Scientist: The target is a plasmid stabilization protein from Actinomycetes, with this sequence: MSYSVLFRHNAERDAERAQDWYSLHAPEQVDRFTDDLAATITSIRQSPYAFRVLRRDARRAALRIFPYLVWYRIHDELQVIEVLAVVHQRQEHERLQSHLD

The starting antibody Fv, numbered sequentially along each chain, is: VH: EVQLQQSGAELVRPGASVKLSCTASGFTFTSRYLHWVKQRPEQGLEWIGRIYPSSGSTRYAPKFQDKATITADTSSNTAYLQLSSLTSEDTAVYYCTRNLSPWMNVMDYWGQGTTLTVSS VL: DIQMTQTTSSLSASLGDRVTISCRASQDVLFQLNWYQQKPDGTVKLLIYYATDLQSGVPSRFSGSGSGTDYSLTISNLEQEDIATYFCQQGLKRPLTFGGGTKVEIK

Folding the sequences together gives this model.
Amino acid sequence: MSYSVLFRHNAERDAERAQDWYSLHAPEQVDRFTDDLAATITSIRQSPYAFRVLRRDARRAALRIFPYLVWYRIHDELQVIEVLAVVHQRQEHERLQSHLD
Amino acid sequence: EVQLQQSGAELVRPGASVKLSCTASGFTFTSRYLHWVKQRPEQGLEWIGRIYPSSGSTRYAPKFQDKATITADTSSNTAYLQLSSLTSEDTAVYYCTRNLSPWMNVMDYWGQGTTLTVSS
Amino acid sequence: DIQMTQTTSSLSASLGDRVTISCRASQDVLFQLNWYQQKPDGTVKLLIYYATDLQSGVPSRFSGSGSGTDYSLTISNLEQEDIATYFCQQGLKRPLTFGGGTKVEIK
Repeated sequence: MSYSVLFRHNAERDAERAQDWYSLHAPEQVDRFTDDLAATITSIRQSPYAFRVLRRDARRAALRIFPYLVWYRIHDELQVIEVLAVVHQRQEHERLQSHLD
Repeated sequence: EVQLQQSGAELVRPGASVKLSCTASGFTFTSRYLHWVKQRPEQGLEWIGRIYPSSGSTRYAPKFQDKATITADTSSNTAYLQLSSLTSEDTAVYYCTRNLSPWMNVMDYWGQGTTLTVSS
Repeated sequence: DIQMTQTTSSLSASLGDRVTISCRASQDVLFQLNWYQQKPDGTVKLLIYYATDLQSGVPSRFSGSGSGTDYSLTISNLEQEDIATYFCQQGLKRPLTFGGGTKVEIK
């Protein structure tokens, strides 16, 4: 059985804001960003424990190409991966405080 | 409420071009991919392509690369599918649909469909 | 391109029956498998995404299962409103591709 993926509301907005930023500043990169994020979510779903715990029970996976990080939590009893945040690596500290609480 | 309102049925002659429209409401038009899907009777559904409206970035299935042009007008929240050099093979129902999330190739809302008939 | 096959093009069942619709992909789609319902009037709705996840507002009698190349949609208790054609779709790779559909009728 594979894990289901659930985006926390703020994490969904994080991803939308990133895509909107690329739409304004580097439109040719939007599809590449979306593909990179999708591949990262697929990797997390296939191997949820591949990334170590970094804060409490939250884990972090980096996108391959773009400077973004996906933070997530595993709920084994429900077989659910909860995506907590999608943040630019330069903004990690600020976003951690608001998203992990 | 999310709605995708498509333009009305079209009857056109072979060799012509047609432009179908899909007007969105109930969501932020610029934050979702819009897709076009073709359905012929007795045939399954065929994905034509998609557009990200704020950037205009498009992707097409190879089969439709030289047949279809997808555009969007963010001021009217409308996506368009233009089909060129029409033949009887283009007779179909055409759906516009939006993705559930940009990183998921999942189409959660569908327009009502537009019937295109190409007849001499 | 990833080929999607629904070998059963139509089936008849009685109200209350358990109905299972199969879908096979030509390669592993890593659970990126969605199910759509098309009513006779042409209305299309998402039922299941990521193989098993139920879309909001879809009755719990619908469920999805499978892995790798083999996936199924199950209607646990067929109702009159479930008369429709059901399509699977893979979302792993472009071009996105659909199965040929399975039409469900009441006998």

Colleague: Every structure and binding outcome we discuss is computed, not measured.

Scientist: Should I expect heavy Y52D/light F31L to boost binding?

Colleague: No, expect a decline. In the parent, heavy Y52 in CDR-H2 hydrogen-bonds to target D20 and rests against target V30, while light F31 in CDR-L1 touches target S2. The candidate cannot be placed reliably, so its contacts are unknown. An aspartate may be repelled by target D20, but either replacement could be responsible.

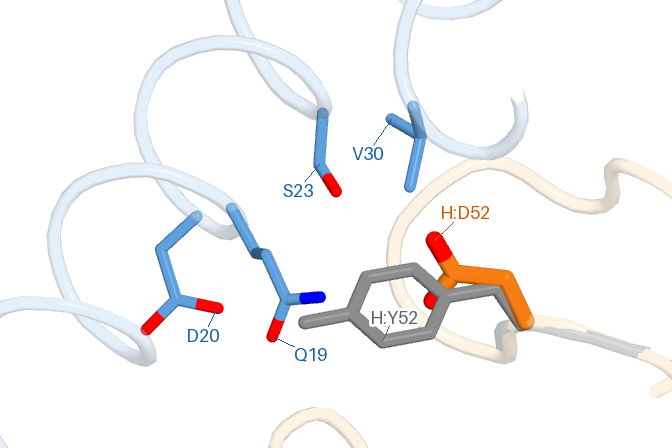
Heavy Y52D, overlaid on the parent's pose near target Q19, D20, S23 and V30, with the old side chain gray, the new one orange and target residues blue. These views use one predicted model apiece and draw its polar contacts as dashes; the discussion ignores those that don't recur across predictions.

Scientist: How does heavy S57D/W103R look for binding?

Colleague: Poor; predicted binding deteriorates. Heavy S57 only grazes target P27 and D31, but heavy W103 in CDR-H3 lies against target F7, E12, A15 and L37, a mostly nonpolar patch. Again there is no trustworthy pose. Arginine probably suits that patch badly, and aspartate may be unwelcome near target D31, though the effects cannot be separated.

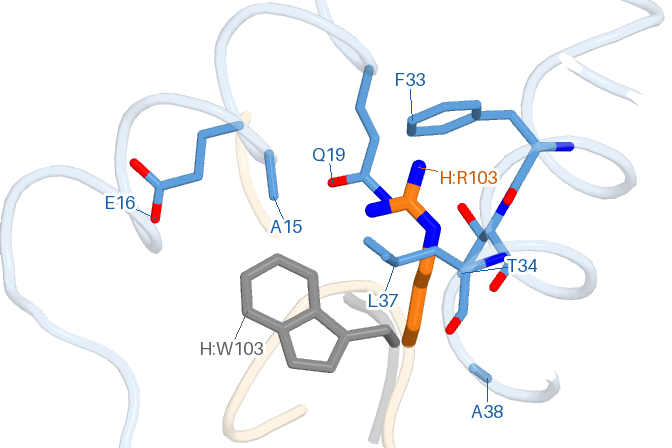
Heavy W103R, overlaid on the parent's pose near target A15, E16, Q19, F33, T34, L37 and A38.

Scientist: Briefly: light D53E and binding?

Colleague: No predicted effect. In CDR-L2, the glutamate touches and hydrogen-bonds to target S4 just as the aspartate does, so the extra length seems tolerated. Heavy R50 adds a salt bridge to target D35 and heavy P102 a backbone hydrogen bond to target Q19, without evident benefit. The parent stays.

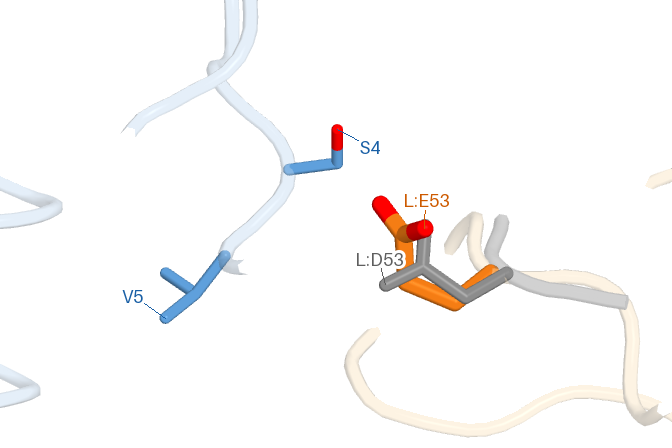
Light D53E beside target S4 and V5.

Scientist: Would the heavy Y52R candidate bind the target less well than the parent?

Colleague: Yes, less well, by prediction, and its pose is uncertain. Arginine might seem a natural partner for target D20, but tyrosine offers both a hydrogen bond there and a flat ring against target V30. With neither charged residue faring well here, I infer that the site prefers that combination.

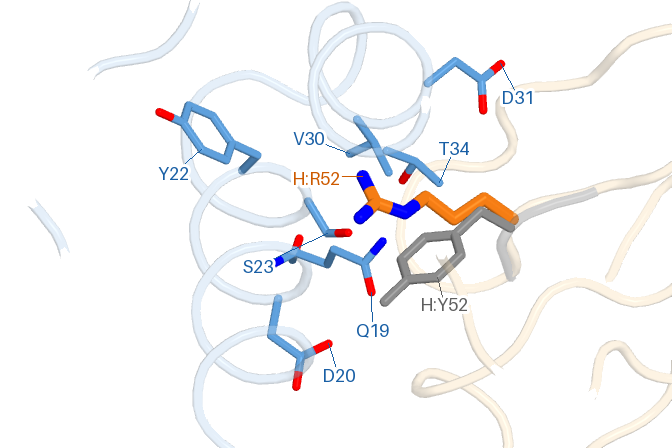
Heavy Y52R, overlaid on the parent's pose near target Q19, D20, Y22, S23, V30, D31 and T34.

Scientist: Does heavy S55G bring about stronger binding than the parent's?

Colleague: Yes, stronger binding is predicted. The serine sits against target S23 and P27, whereas glycine only brushes S23 and L24. Heavy S54 gains a backbone hydrogen bond to target S23, and heavy S31 reaches target E16. In CDR-H3, heavy P102 trades target Q19 for E12, and heavy W103 loses target E12 and A15. Glycine's flexibility may let CDR-H2 settle better against the helix. This candidate becomes the parent.

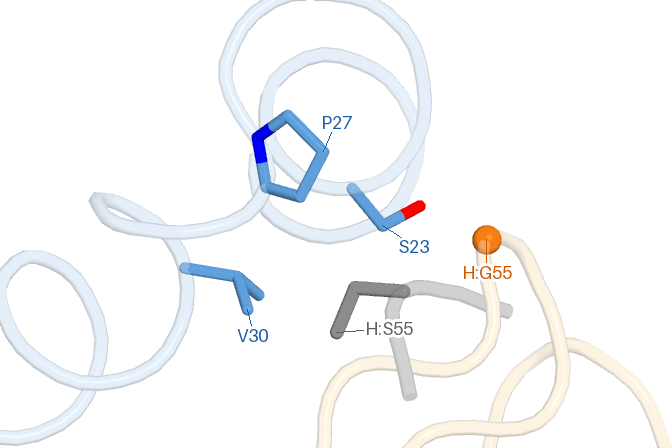
Heavy S55G near target S23, P27 and V30.

Scientist: I'm worried heavy S54D might wreck binding. Should I be?

Colleague: Yes, binding is predicted to worsen greatly. The serine hydrogen-bonds to target S23 through both side chain and backbone, and with aspartate no dependable pose emerges. A likely reason is the negative charge placed close to target D20.

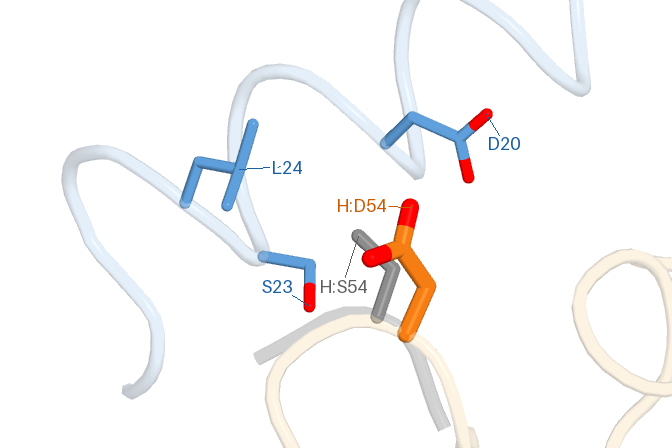
Heavy S54D near target D20, S23 and L24.

Scientist: Should I expect heavy S57N to boost binding?

Colleague: No, expect no change. Both residues hydrogen-bond to the backbone of target P27. Asparagine also reaches target V30, and light D53 gains contact with target S4, but these additions apparently count for little. The serine stays.

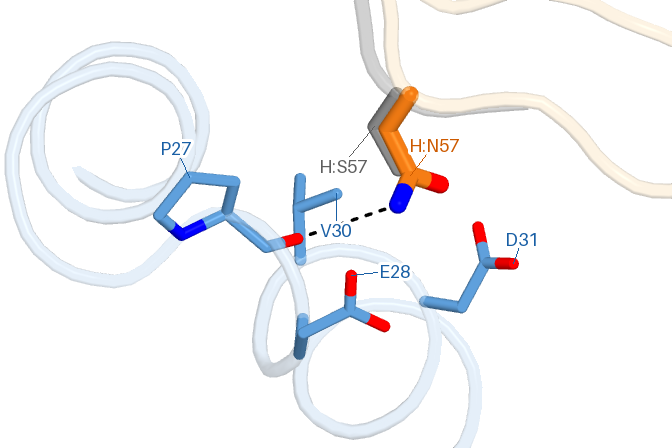
Heavy S57N near target P27, E28, V30 and D31.

Scientist: How does heavy P102T look for binding?

Colleague: Unremarkable, with predicted binding unchanged. The proline lies against target E12, A15 and E16, with a backbone hydrogen bond to Q19. Threonine keeps that bond, touches target E16 and Q19, and adds hydrogen bonds to E12 and Q19, but loses A15. New polar bonds may only repay the cost of shedding water, so the parent stands.

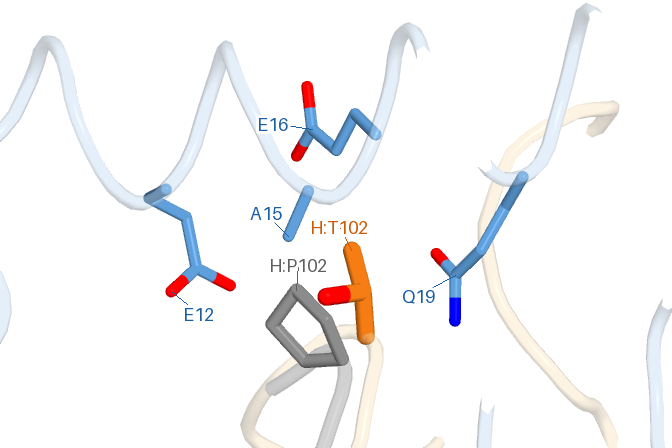
Heavy P102T among target E12, A15, E16 and Q19.

Scientist: Briefly: heavy S54R/P102I and binding?

Colleague: The pair is predicted to improve it. Heavy R54 gives up serine's side-chain bond to target S23, keeps the backbone one, forms a salt bridge with D20 and lies along D20 and L24. That charge pairing fits the poor showing of aspartate here. Heavy I102 rests on target A15 and Q19, dropping proline's contacts with E12 and E16 and its backbone bond.

Elsewhere, heavy Y33 gains contacts with target Q19 and V30, while heavy S31 loses target E16 and light Y50 loses its backbone bond to target R45. Neither replacement can take sole credit, and both enter the parent.

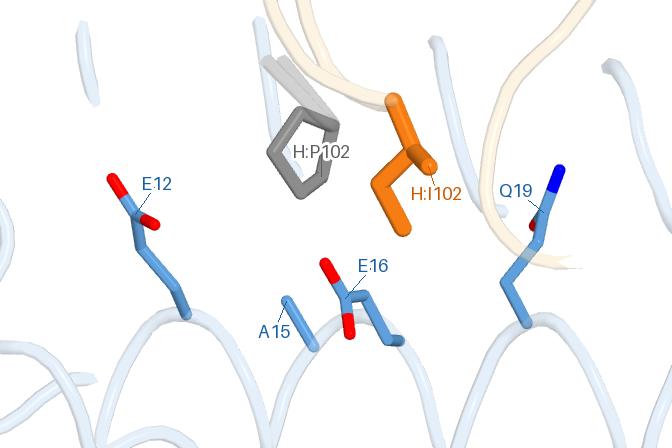
Heavy P102I among target E12, A15, E16 and Q19.

Scientist: Would the heavy R50H candidate bind less well than the parent?

Colleague: No, it should bind about as well. The salt bridge from this CDR-H2 position to target D31 becomes a hydrogen bond, and light R94 also loses its bridge to that aspartate. Heavy Y33 gains a hydrogen bond to target D31 while leaving V30, and heavy I102 reaches target E16. Those gains may compensate, but the arginine is retained.

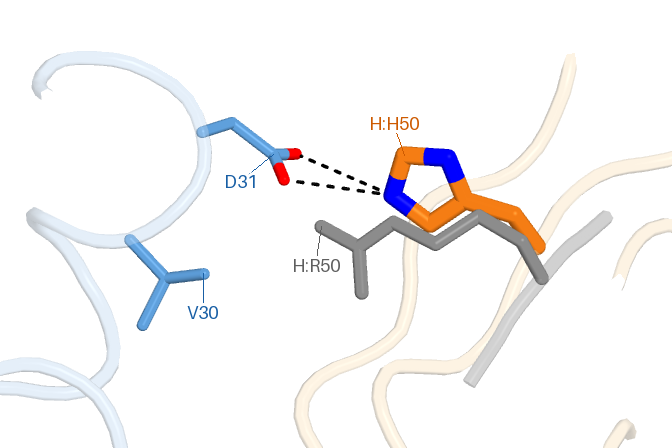
Heavy R50H near target V30 and D31.

Scientist: Does heavy Y33F/light D53V bring about stronger binding than the parent's?

Colleague: No; predicted binding roughly matches it. In CDR-H1, phenylalanine keeps tyrosine's contact with target V30 but lacks the hydroxyl that bonds to Q19 and T34. Light D53 has a salt bridge to target R45 in this parent, whereas valine makes no lasting contact. Heavy S57 gains contacts with target P27 and V30. Opposing effects could be cancelling, and neither replacement is kept.

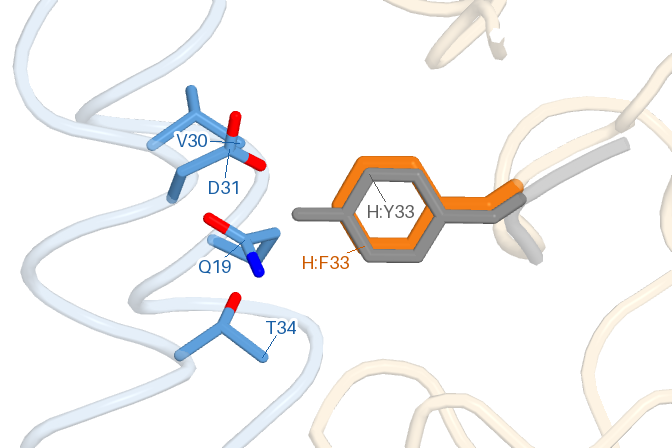
Heavy Y33F near target Q19, V30, D31 and T34.

Scientist: I'm worried heavy Y33S might wreck binding. Should I be?

Colleague: No, it is predicted to enhance it. Serine loses the hydrogen bonds to target Q19 and T34 and the contact with V30, and forms nothing steady in return. The contacts don't explain the gain, though they suggest tyrosine's bonds are dispensable. This becomes the parent.

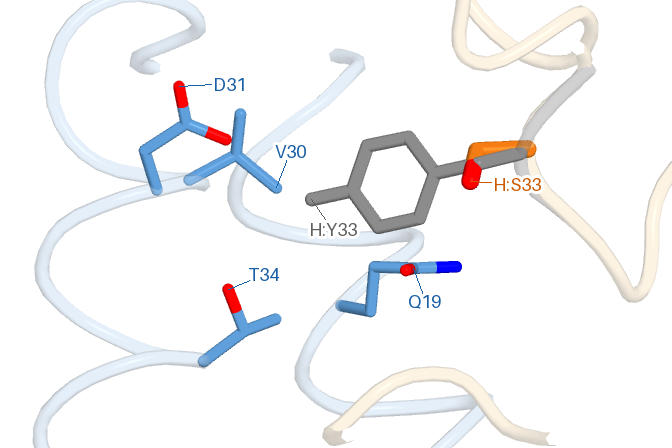
Heavy Y33S near target Q19, V30, D31 and T34.

Scientist: Should I expect light D53T to boost binding?

Colleague: No, expect a decline. Threonine gives up the salt bridge to target R45 and merely skims S4. Light F31 also loses target Q46, although heavy R54 gains contact with target L24 and light Y50 a backbone bond to target R45. The lost charge may matter, since glutamate is tolerated. Yet valine removes it too, with no net penalty alongside heavy Y33F, so that explanation is tentative. The aspartate stays.

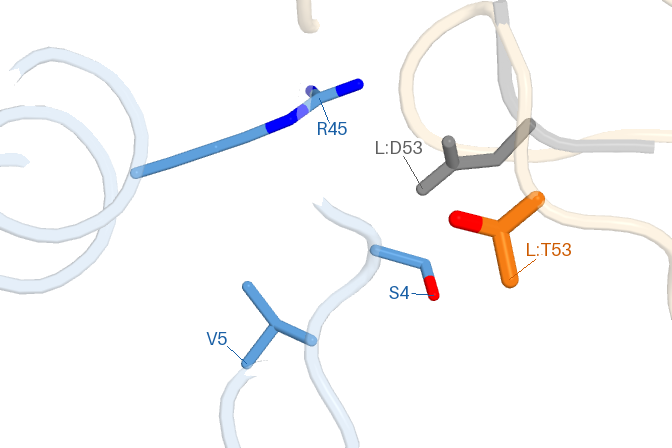
Light D53T near target S4, V5 and R45.

Scientist: How does heavy S33F/light L30N look for binding?

Colleague: Promising: predicted binding improves. Where serine has no steady partner, heavy F33 lies against target V30 and T34. In CDR-L1, leucine hardly reaches target T42, while asparagine hydrogen-bonds to Q46. Heavy S31, R54 and S57 gain contacts with target E16, L24 and V30 respectively, and light F31 loses target Q46. A nonpolar ring on valine and an amide beside glutamine are both plausible matches, but their shares are unknown. Both go into the parent.

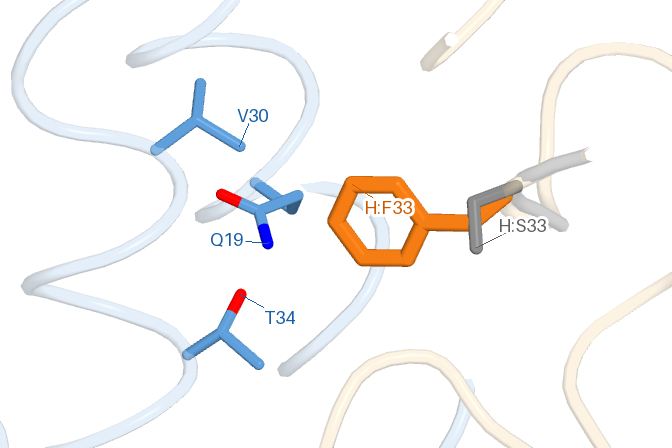
Heavy S33F near target Q19, V30 and T34.

Scientist: Briefly: heavy S31N and binding?

Colleague: No effect is expected. Asparagine keeps this CDR-H1 serine's contact with target E16 and adds a hydrogen bond to it. Water may serve that glutamate equally well, and the parent is unchanged.

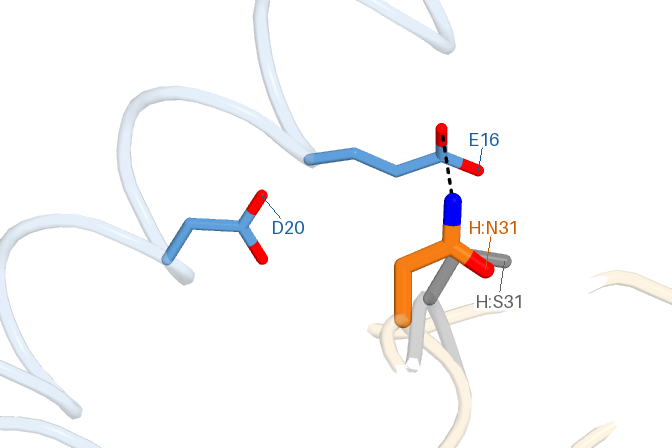
Heavy S31N near target E16 and D20.

Scientist: Would heavy S57N, on the current parent, bind less well?

Colleague: No, about as well, by prediction. Asparagine preserves the hydrogen bond to the backbone of target P27 and the contact with V30, but loses serine's close fit against S23 and P27. Either small polar residue seems adequate, and serine remains.

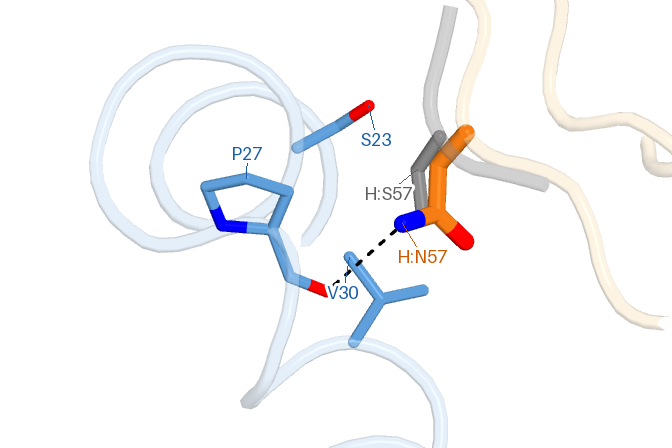
Heavy S57N near target S23, P27 and V30.

Scientist: Which design comes out best overall?

Colleague: The one carrying heavy Y33F/S54R/S55G/P102I and light L30N relative to the start. It is predicted to bind far better than the starting Fv, with a confidently modelled interface. Its sequence is: VH: EVQLQQSGAELVRPGASVKLSCTASGFTFTSRFLHWVKQRPEQGLEWIGRIYPRGGSTRYAPKFQDKATITADTSSNTAYLQLSSLTSEDTAVYYCTRNLSIWMNVMDYWGQGTTLTVSS VL: DIQMTQTTSSLSASLGDRVTISCRASQDVNFQLNWYQQKPDGTVKLLIYYATDLQSGVPSRFSGSGSGTDYSLTISNLEQEDIATYFCQQGLKRPLTFGGGTKVEIK

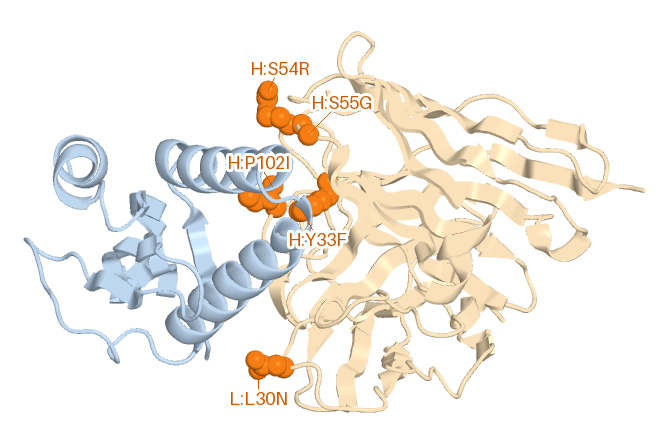
The whole final complex, with the target pale blue, the binder pale orange and side chains that differ from the start as orange spheres.

Scientist: So what does this target want from a binder?

Colleague: The predictions favor nonpolar side chains on its helical face: tryptophan at heavy 103 against target F7, L37, A38 and I41, isoleucine at heavy 102 against target A15 and Q19, and phenylalanine at heavy 33 against target V30 and T34. The last two arrive with other replacements, so their individual worth is less certain. Heavy 52 is best left as tyrosine, bonded to target D20, with glycine at heavy 55 and a small polar residue at heavy 57.

They also favor complementary charges. Heavy R54 meets target D20, heavy R50 and R59 meet target D31, and light R94 meets target D31 and D35, though histidine is tolerated at heavy 50. Light D53 pairs with target R45, while light Q32 hydrogen-bonds to target T42, and light N30 and Y50 to target Q46.

They argue against aspartate at heavy 54, arginine at heavy 52 and threonine at light 53, and, less directly, against aspartate at heavy 52 or 57 and arginine at heavy 103. An extra hydrogen bond alone, as at heavy 31 or 102, brings no predicted gain.